# A minibinder for a Synechococcus response regulator

The surface covered by this binder was mostly helical. One target helix ran from a positively charged end, through a stretch of small and hydrophobic side chains, to an acidic end. Beside it lay another helical segment bearing a lysine and a phenylalanine, with loops along the edge. The target was a two-component response regulator from an unclassified Synechococcus, possibly just one domain of the protein.

Target sequence: MLSCDSIQSTKAALMSANPILIVDDDPRIRSALQVELDELGISSCFFDNAFDLIDYASANPSAGIFVDLLLPQMNGIDCVKRLRLLGYKGCVFVCTSLCDGDIKKQALDAGATDYFVKSDLFNDLEKIVSSCFVSA

Starting 85-residue minibinder: QEEEEEERDEEFIRILAAAFPRRLRRRAKTAEEFREYPPEEIEAAIEFVRKFAPSEEEFRRLKEALLEELRGIIEEILEEIERRQ

Predicted starting complex, target first:
Amino acid sequence: MLSCDSIQSTKAALMSANPILIVDDDPRIRSALQVELDELGISSCFFDNAFDLIDYASANPSAGIFVDLLLPQMNGIDCVKRLRLLGYKGCVFVCTSLCDGDIKKQALDAGATDYFVKSDLFNDLEKIVSSCFVSA
Amino acid sequence: QEEEEEERDEEFIRILAAAFPRRLRRRAKTAEEFREYPPEEIEAAIEFVRKFAPSEEEFRRLKEALLEELRGIIEEILEEIERRQ
């Protein structure tokens, strides 16, 4: 709901909605995305590693997942594979710093819903997340 | 290590700046409107950089990088607006 009348009302809606899950190991990127999602009134949970994300997604409902490609220990493509093997059915987006056609193909083959360059994600955030909410 | 940290800083600045075109386009429809519009978003972005800078020296470096990136984006937006009119 994008027509909330107040910050108090928006925060109550965030607490009741299934969150978008985001994993990125740079705390500045997580903080920047949190600011943008809060401005849009979108509930979110952030992780700094793929294992904690997978544990959460396996145990809790979520509206969709954004996975940074370059993560320590388990990269984003392997994270997608693991999520799909465990039965996660929601939207999963792989995000990276630079466009690479081979990486996009690998992400889609692993079961990702789509692949985004992070700057495009920030530029079109509302549109991309709205797609995720409709699918959930 | 210094090279890896610089690459991460460049990515951070690029991403922070990438939110700007969406915010600016929402607030201004004409070049005249854009030029009169206070750059609150630029101030907020600078304060965001300050929040994560470990020292005054790093803050100045990141701020300069941010403003350079934004200058290019702002010029592109102004050209786009003028082209539509």

The binder met this surface with its first and third helices. All structures and changes in binding described here were computed, not measured. Each variant was built on the baseline, meaning the best design up to that point, and compared with it.

## Helix 3 and the target's acidic patch

The first variant changed binder Phe52 to Glu, replacing a helix 3 ring that lay against target Arg28 and Ser31. In terms of predicted binding, this was a step backward. No reliable bound structure emerged. A glutamate near an arginine looks attractive, but it may have been poor compensation for the ring's broad surface.

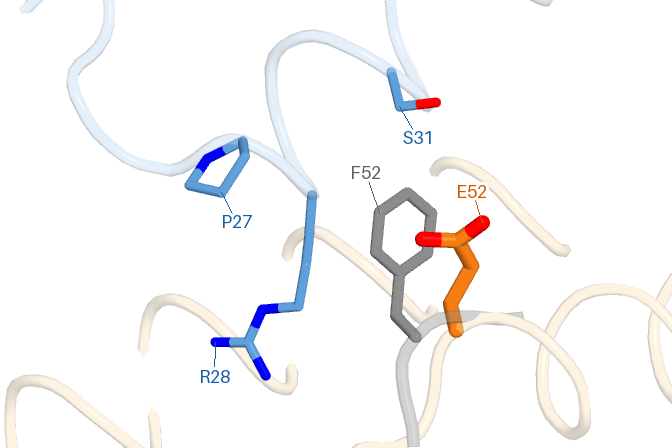
Phe52 to Glu, overlaid on the baseline pose near target Pro27, Arg28 and Ser31, with the old side chain gray, the new one orange and target residues blue. The close-ups each come from a single predicted structure, whose polar contacts are dashed; the text counts only contacts that most of the models share.

On helix 1, binder Arg23 formed salt bridges with target Glu36 and Glu39. Changing Arg23 to Tyr was thought to leave the binder less able to bind. Its placement became uncertain, plausibly because tyrosine offered those carboxylates no positive charge.

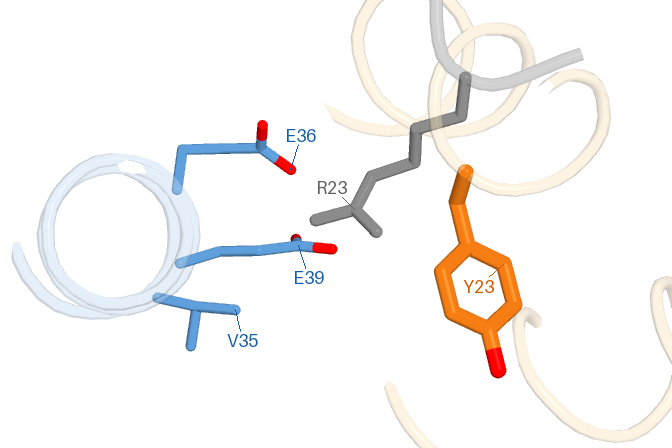
Arg23 to Tyr, near target Val35, Glu36 and Glu39.

The neighboring binder arginine also paired with target Glu36. Reversing its charge, Arg22 to Glu, was predicted to be detrimental. The complex could not be modelled with confidence, but an acid facing an acidic patch would be expected to turn attraction into repulsion.

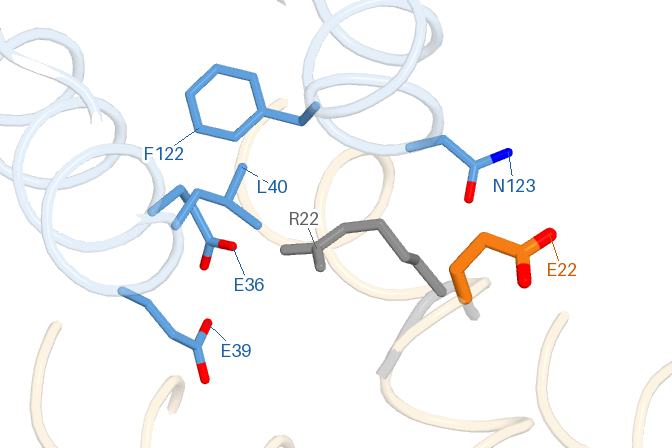
Arg22 to Glu, overlaid on the baseline pose near target Glu36, Glu39, Leu40, Phe122 and Asn123.

Phe52 to Leu put an aliphatic side chain in place of the binder ring resting on target Arg28 and Ser31. The complex showed impaired predicted binding and had no dependable pose. Hydrophobicity alone seemed insufficient here; a flat ring may fit against arginine better than a branched chain.

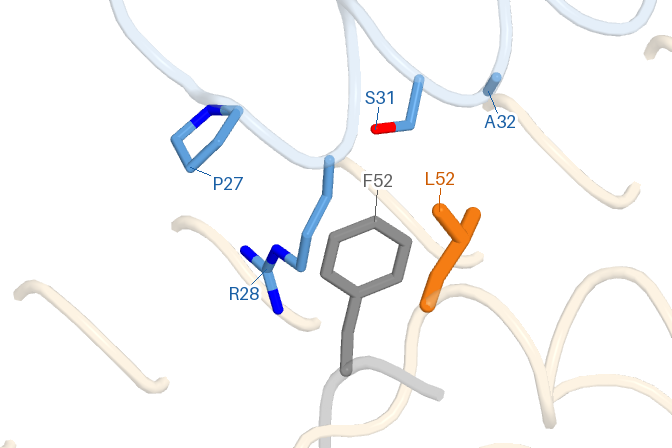
Phe52 to Leu, near target Pro27, Arg28, Ser31 and Ala32.

Arg23 to Val exchanged the binder's long partner for target Glu36 and Glu39 for a short, branched residue. The short version: likely worse binding. The docking was uncertain, and valine presumably lacked both the reach and the charge for this site.

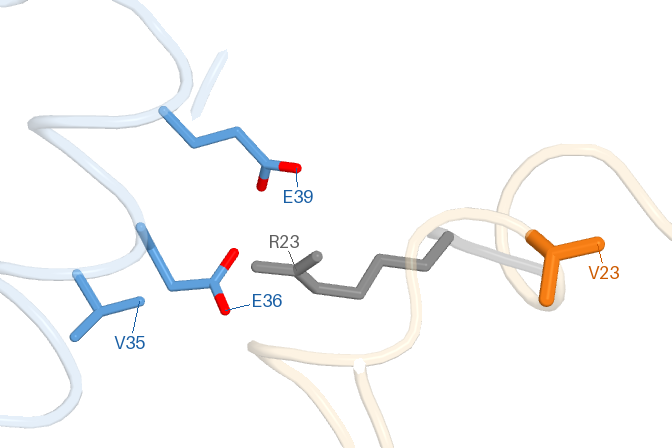
Arg23 to Val, overlaid on the baseline pose near target Val35, Glu36 and Glu39.

Arg23 to Leu removed the same salt bridges, using a longer side chain better suited to a helix. This was also a predicted setback, again without a trustworthy structure. Missing charge was the simplest explanation common to tyrosine, valine and leucine.

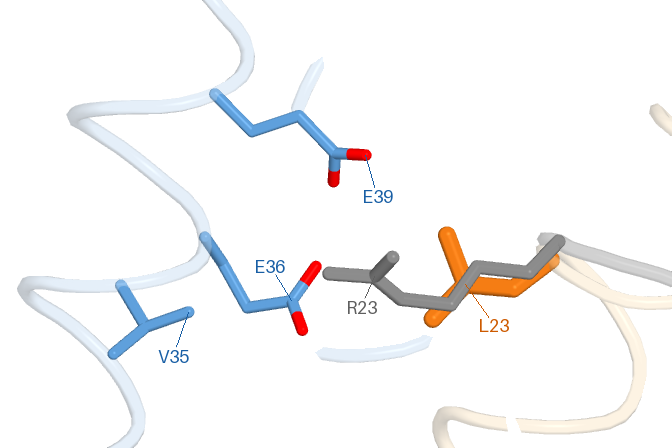
Arg23 to Leu, overlaid on the baseline pose near target Val35, Glu36 and Glu39.

## The nonpolar middle of the interface

The next variant combined Ile15 to Val, Ala19 to Gly and Phe52 to His. Binder Ile15 had nestled against target Ile29, Lys118 and Phe122, Ala19 had grazed Glu36 and Phe122, and Phe52 had covered Arg28 and Ser31. The variant was predicted to bind better and became the baseline.

Val15 kept isoleucine's partners, while Gly19 made no lasting contact. His52 stayed against target Arg28 and added a hydrogen bond to Ser31. A ring with polar atoms could suit that site, though the gain could not be assigned to any one substitution.

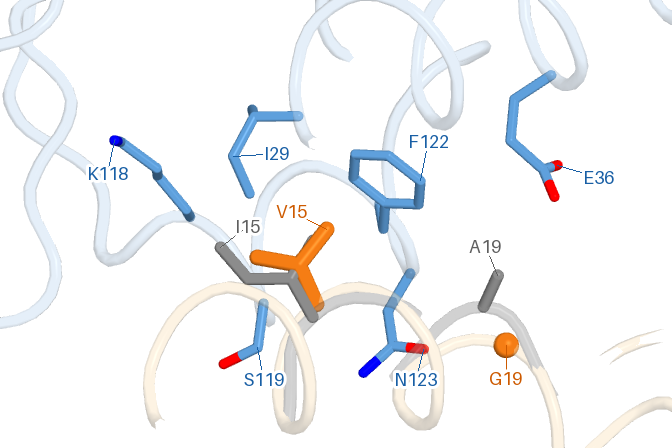
Ile15 to Val and Ala19 to Gly, near target Ile29, Glu36, Lys118, Ser119, Phe122 and Asn123.

One turn from His52, binder Phe48 sat against target Ser31 and Ala32. Phe48 to Trp was predicted to be severely detrimental, and no convincing complex was obtained. Those small target side chains let the helices approach closely, perhaps leaving too little room for tryptophan.

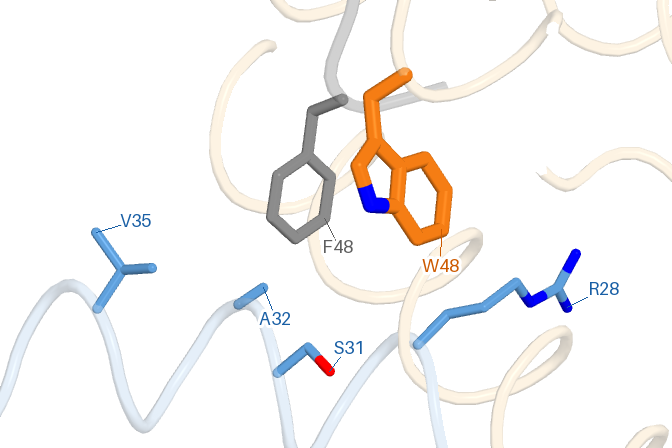
Phe48 to Trp, overlaid on the baseline pose near target Arg28, Ser31, Ala32 and Val35.

Phe48 to Leu shrank the same binder side chain over target Ser31 and Ala32. The complex showed improved predicted binding, and the substitution was carried forward. Leu48 still touched Ser31, while binder His52 gained packing against target Pro27 and Ser31, and binder Ala18 reached target Phe122. Less bulk probably let the surrounding surfaces settle together.

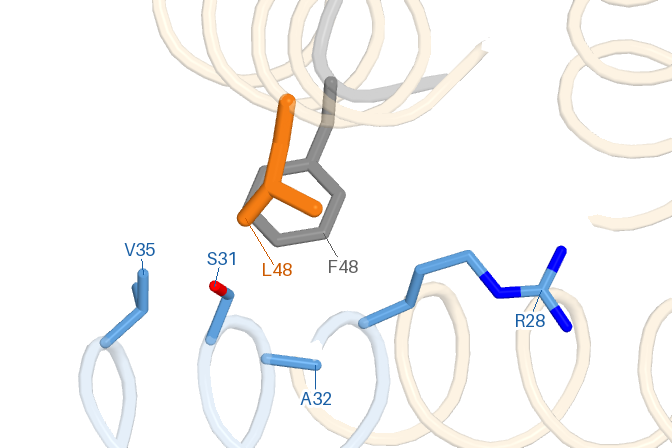
Phe48 to Leu, near target Arg28, Ser31, Ala32 and Val35.

Asp9 to Asn, Leu16 to Phe and Ala18 to Ile came together. Binder Asp9 had formed a salt bridge with target Arg28, Leu16 had touched Ala32, and Ala18 had rested on Ser119 and Phe122. The verdict was likely much worse binding, with no well-defined pose. Lost charge, added bulk or both could have been responsible.

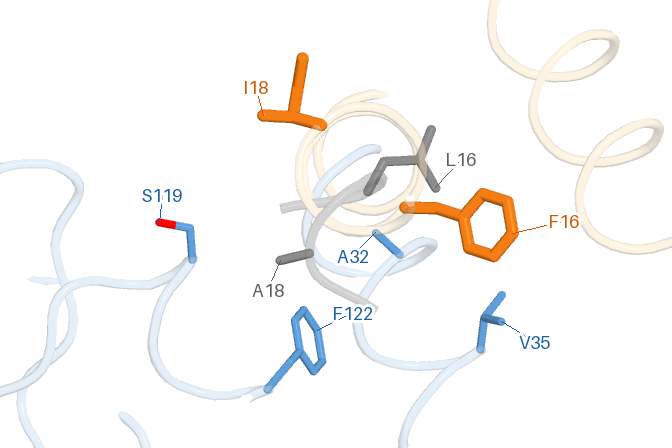
Ala18 to Ile and Leu16 to Phe, overlaid on the baseline pose near target Ala32, Val35, Ser119 and Phe122.

## Helix 1, from the glutamates to Phe122 and Arg28

In this baseline, binder Arg23 paired with target Glu36 and lay along Glu39. Arg23 to Met was a step backward in predicted binding. Methionine preserved the contact with Glu39 but not the salt bridge, suggesting that a long, flexible chain could not stand in for the charge.

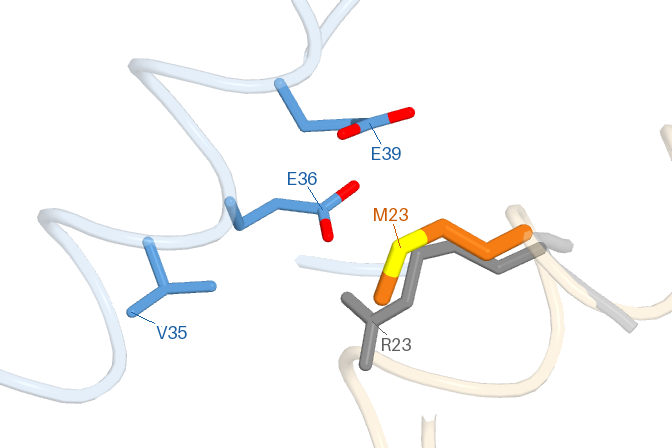
Arg23 to Met, near target Val35, Glu36 and Glu39.

Another variant combined Arg23 to Lys, Arg26 to Ile and Leu48 to Met. Binder Arg23 had engaged both target glutamates, Arg26 had paired with Glu39, and Leu48 had touched Ser31. The result was thought to be less able to bind.

Lys23 formed salt bridges with target Glu36 and Glu39, and Met48 still met Ser31, but Ile26 made no consistent contact. Binder Glu11 also lost its hydrogen bond to target Ser97, and His52 its contact with Pro27. Removing the charge at 26 was a plausible cause, though it was not tested alone.

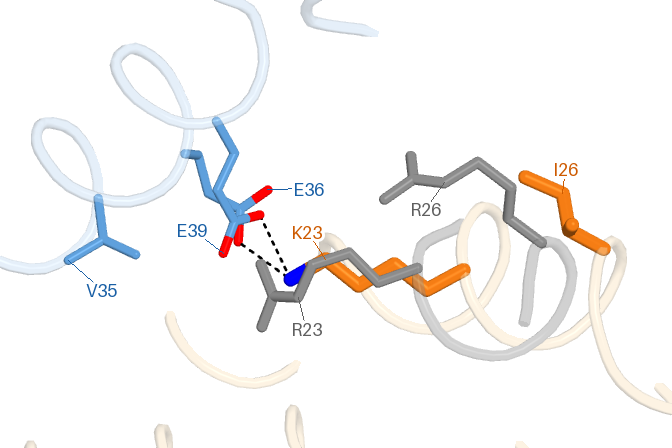
Arg23 to Lys and Arg26 to Ile, near target Val35, Glu36 and Glu39.

Ala18 to Phe enlarged the binder's small contact with target Ser119 and Phe122. It was predicted to be highly detrimental. Phe18 touched only Ser119, and although binder Leu48 picked up target Val35, salt bridges disappeared between binder Arg22 and target Glu39, Arg23 and Glu36, and Arg26 and Glu39. The ring may have acted as a wedge, shifting helix 1 away from the acidic patch.

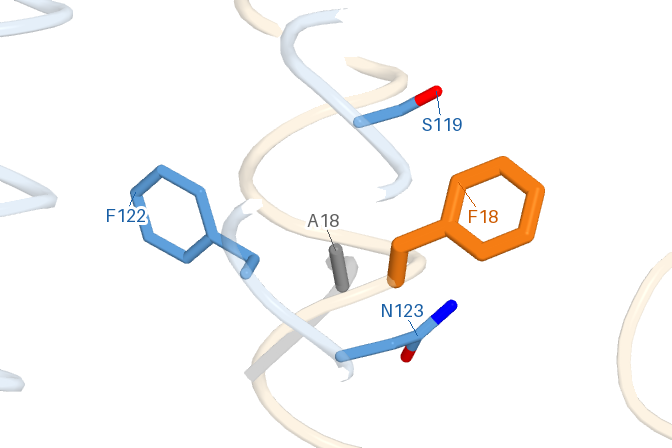
Ala18 to Phe, near target Ser119, Phe122 and Asn123.

Binder Pro21, within helix 1, had no persistent contact with the target. Following Pro21 to Ala, the complex showed greatly improved predicted binding, and this became the baseline.

Ala21 itself only brushed target Asn123, but binder Ala18 and Arg22 now both rested against that residue. An unfavorable approach between binder Glu11 and target Asp24, both acidic, also vanished. Proline lacks the backbone NH needed for helical hydrogen bonding, so replacing it probably allowed a more regular helix that seated its neighbors better.

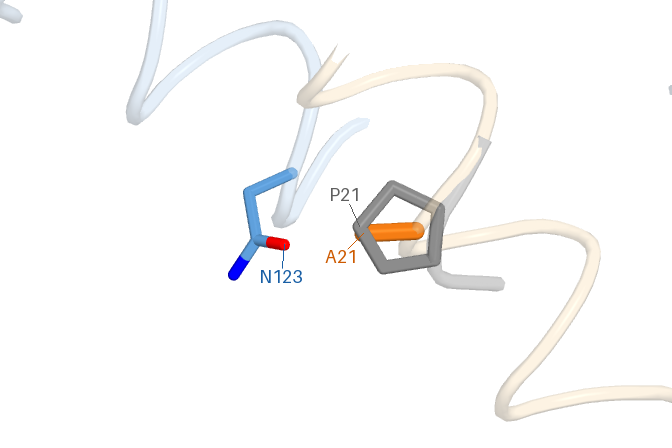
Pro21 to Ala, near target Asn123.

Asp9 to Leu, Phe12 to Val and Ala18 to Val were made together. Binder Asp9 had paired with target Arg28, Phe12 had lain against that same arginine, and Ala18 had touched Ser119, Phe122 and Asn123. The short version: likely far worse binding.

Leu9 lost contact, Val12 touched target Arg28 and Ile29, and Val18 kept Phe122 and Asn123 but not Ser119. Binder Glu5 gained a salt bridge to target Arg28 and binder Arg14 reached target Ser119, while binder Arg8 lost its backbone hydrogen bond with Arg28. Disruption around Arg28 or crowding at binder position 18 could each have contributed.

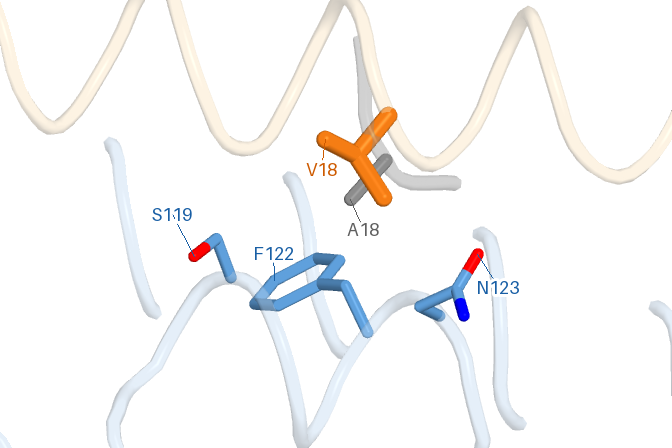
Ala18 to Val, near target Ser119, Phe122 and Asn123.

## Around the target's Val35 and Glu36

Binder Ala45, on helix 3, made no regular contact with the target. Ala45 to Lys was neither a gain nor a loss in predicted binding, so the baseline stayed. Lys45 formed a salt bridge with target Glu36, and binder Leu48 reached target Val35. Since helix 1 arginines already engaged Glu36, another partner may have added little.

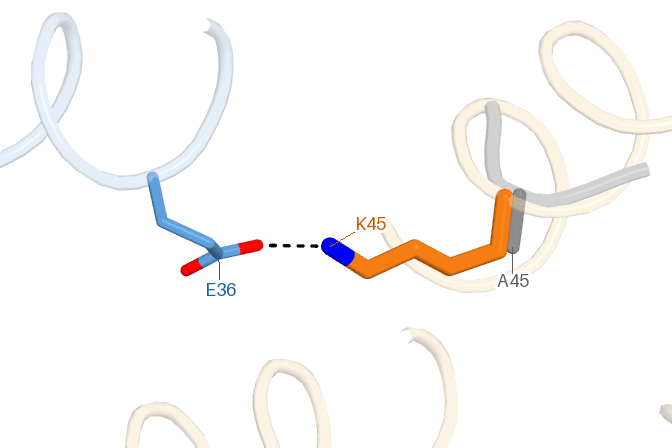
Ala45 to Lys, near target Glu36.

Binder Ala44 likewise had no stable target partner. The Ala44 to Glu variant was thought to bind about as well as the baseline and was not kept. Both Glu44 and Leu48 touched target Val35, but these peripheral contacts apparently mattered little.

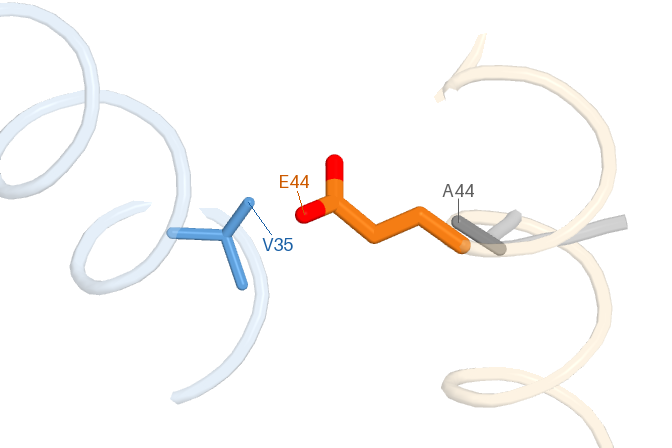
Ala44 to Glu, near target Val35.

Arg22 to Ile replaced a binder residue that by now paired with target Glu36 and Glu39 and leaned on Leu40 and Asn123. It was predicted to be detrimental. Ile22 touched target Phe122 and Asn123 but could form no salt bridges. Binder Arg26 also lost target Glu39, binder Ala18 lost target Asn123, and binder Glu11 again approached target Asp24. Together with the glutamate variant, this suggested that position 22 needed its positive charge.

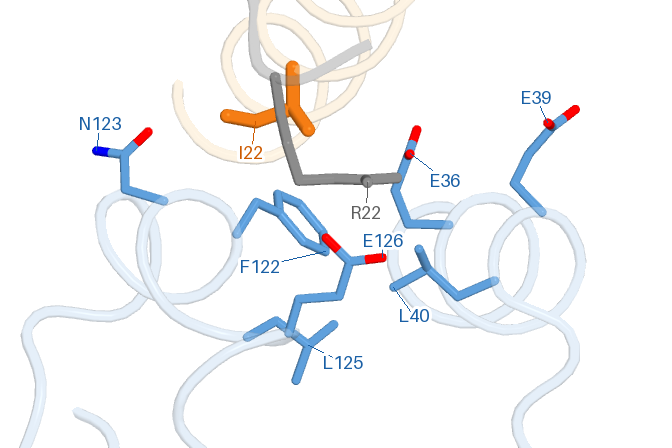
Arg22 to Ile, near target Glu36, Glu39, Leu40, Phe122, Asn123, Leu125 and Glu126.

## What this target wants from a binder

The best design overall carried Ile15 to Val, Ala19 to Gly, Pro21 to Ala, Phe48 to Leu and Phe52 to His. It was predicted to bind far better than the starting design, with a confidently modelled interface.

Final sequence: QEEEEEERDEEFIRVLAAGFARRLRRRAKTAEEFREYPPEEIEAAIELVRKHAPSEEEFRRLKEALLEELRGIIEEILEEIERRQ

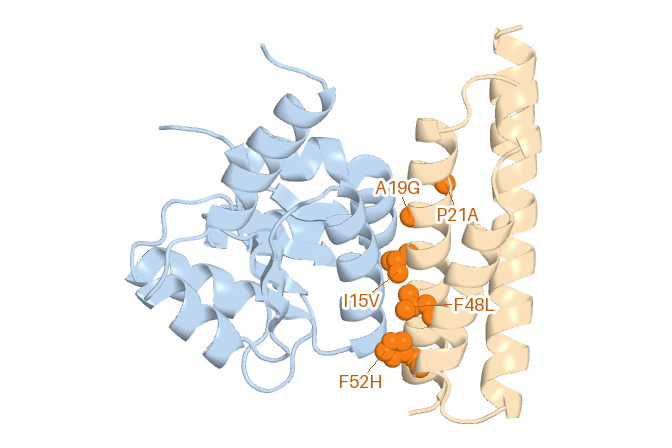
The final complex, with the target pale blue, the binder pale orange and side chains that differ from the start shown as orange spheres.

The predictions favored charged contacts at both ends of the site. Binder Arg22, Arg23 and Arg26 served target Glu36 and Glu39, with the clearest evidence for positive charge at 22 and 23. At the other end, binder Arg8, Asp9 and Phe12 engaged target Arg28. Arg8 also paired with target Asp25 and Asp26, and binder Glu11 held target Ser97 and Lys118. None of these latter binder positions was changed on its own.

In between, the predictions favored modest side chains: Val15 against target Ile29, Lys118 and Phe122, Ala18 against Ser119, Phe122 and Asn123, and Leu48 over Ser31 and Ala32. Binder position 52 appeared to suit a ring against target Arg28, with histidine also able to hydrogen-bond to Ser31.

They argued against proline at binder position 21, large aromatics at 18 or 48, glutamate or leucine at 52, and loss of positive charge at 22 or 23. Extra contacts from positions 44 and 45 brought no predicted benefit.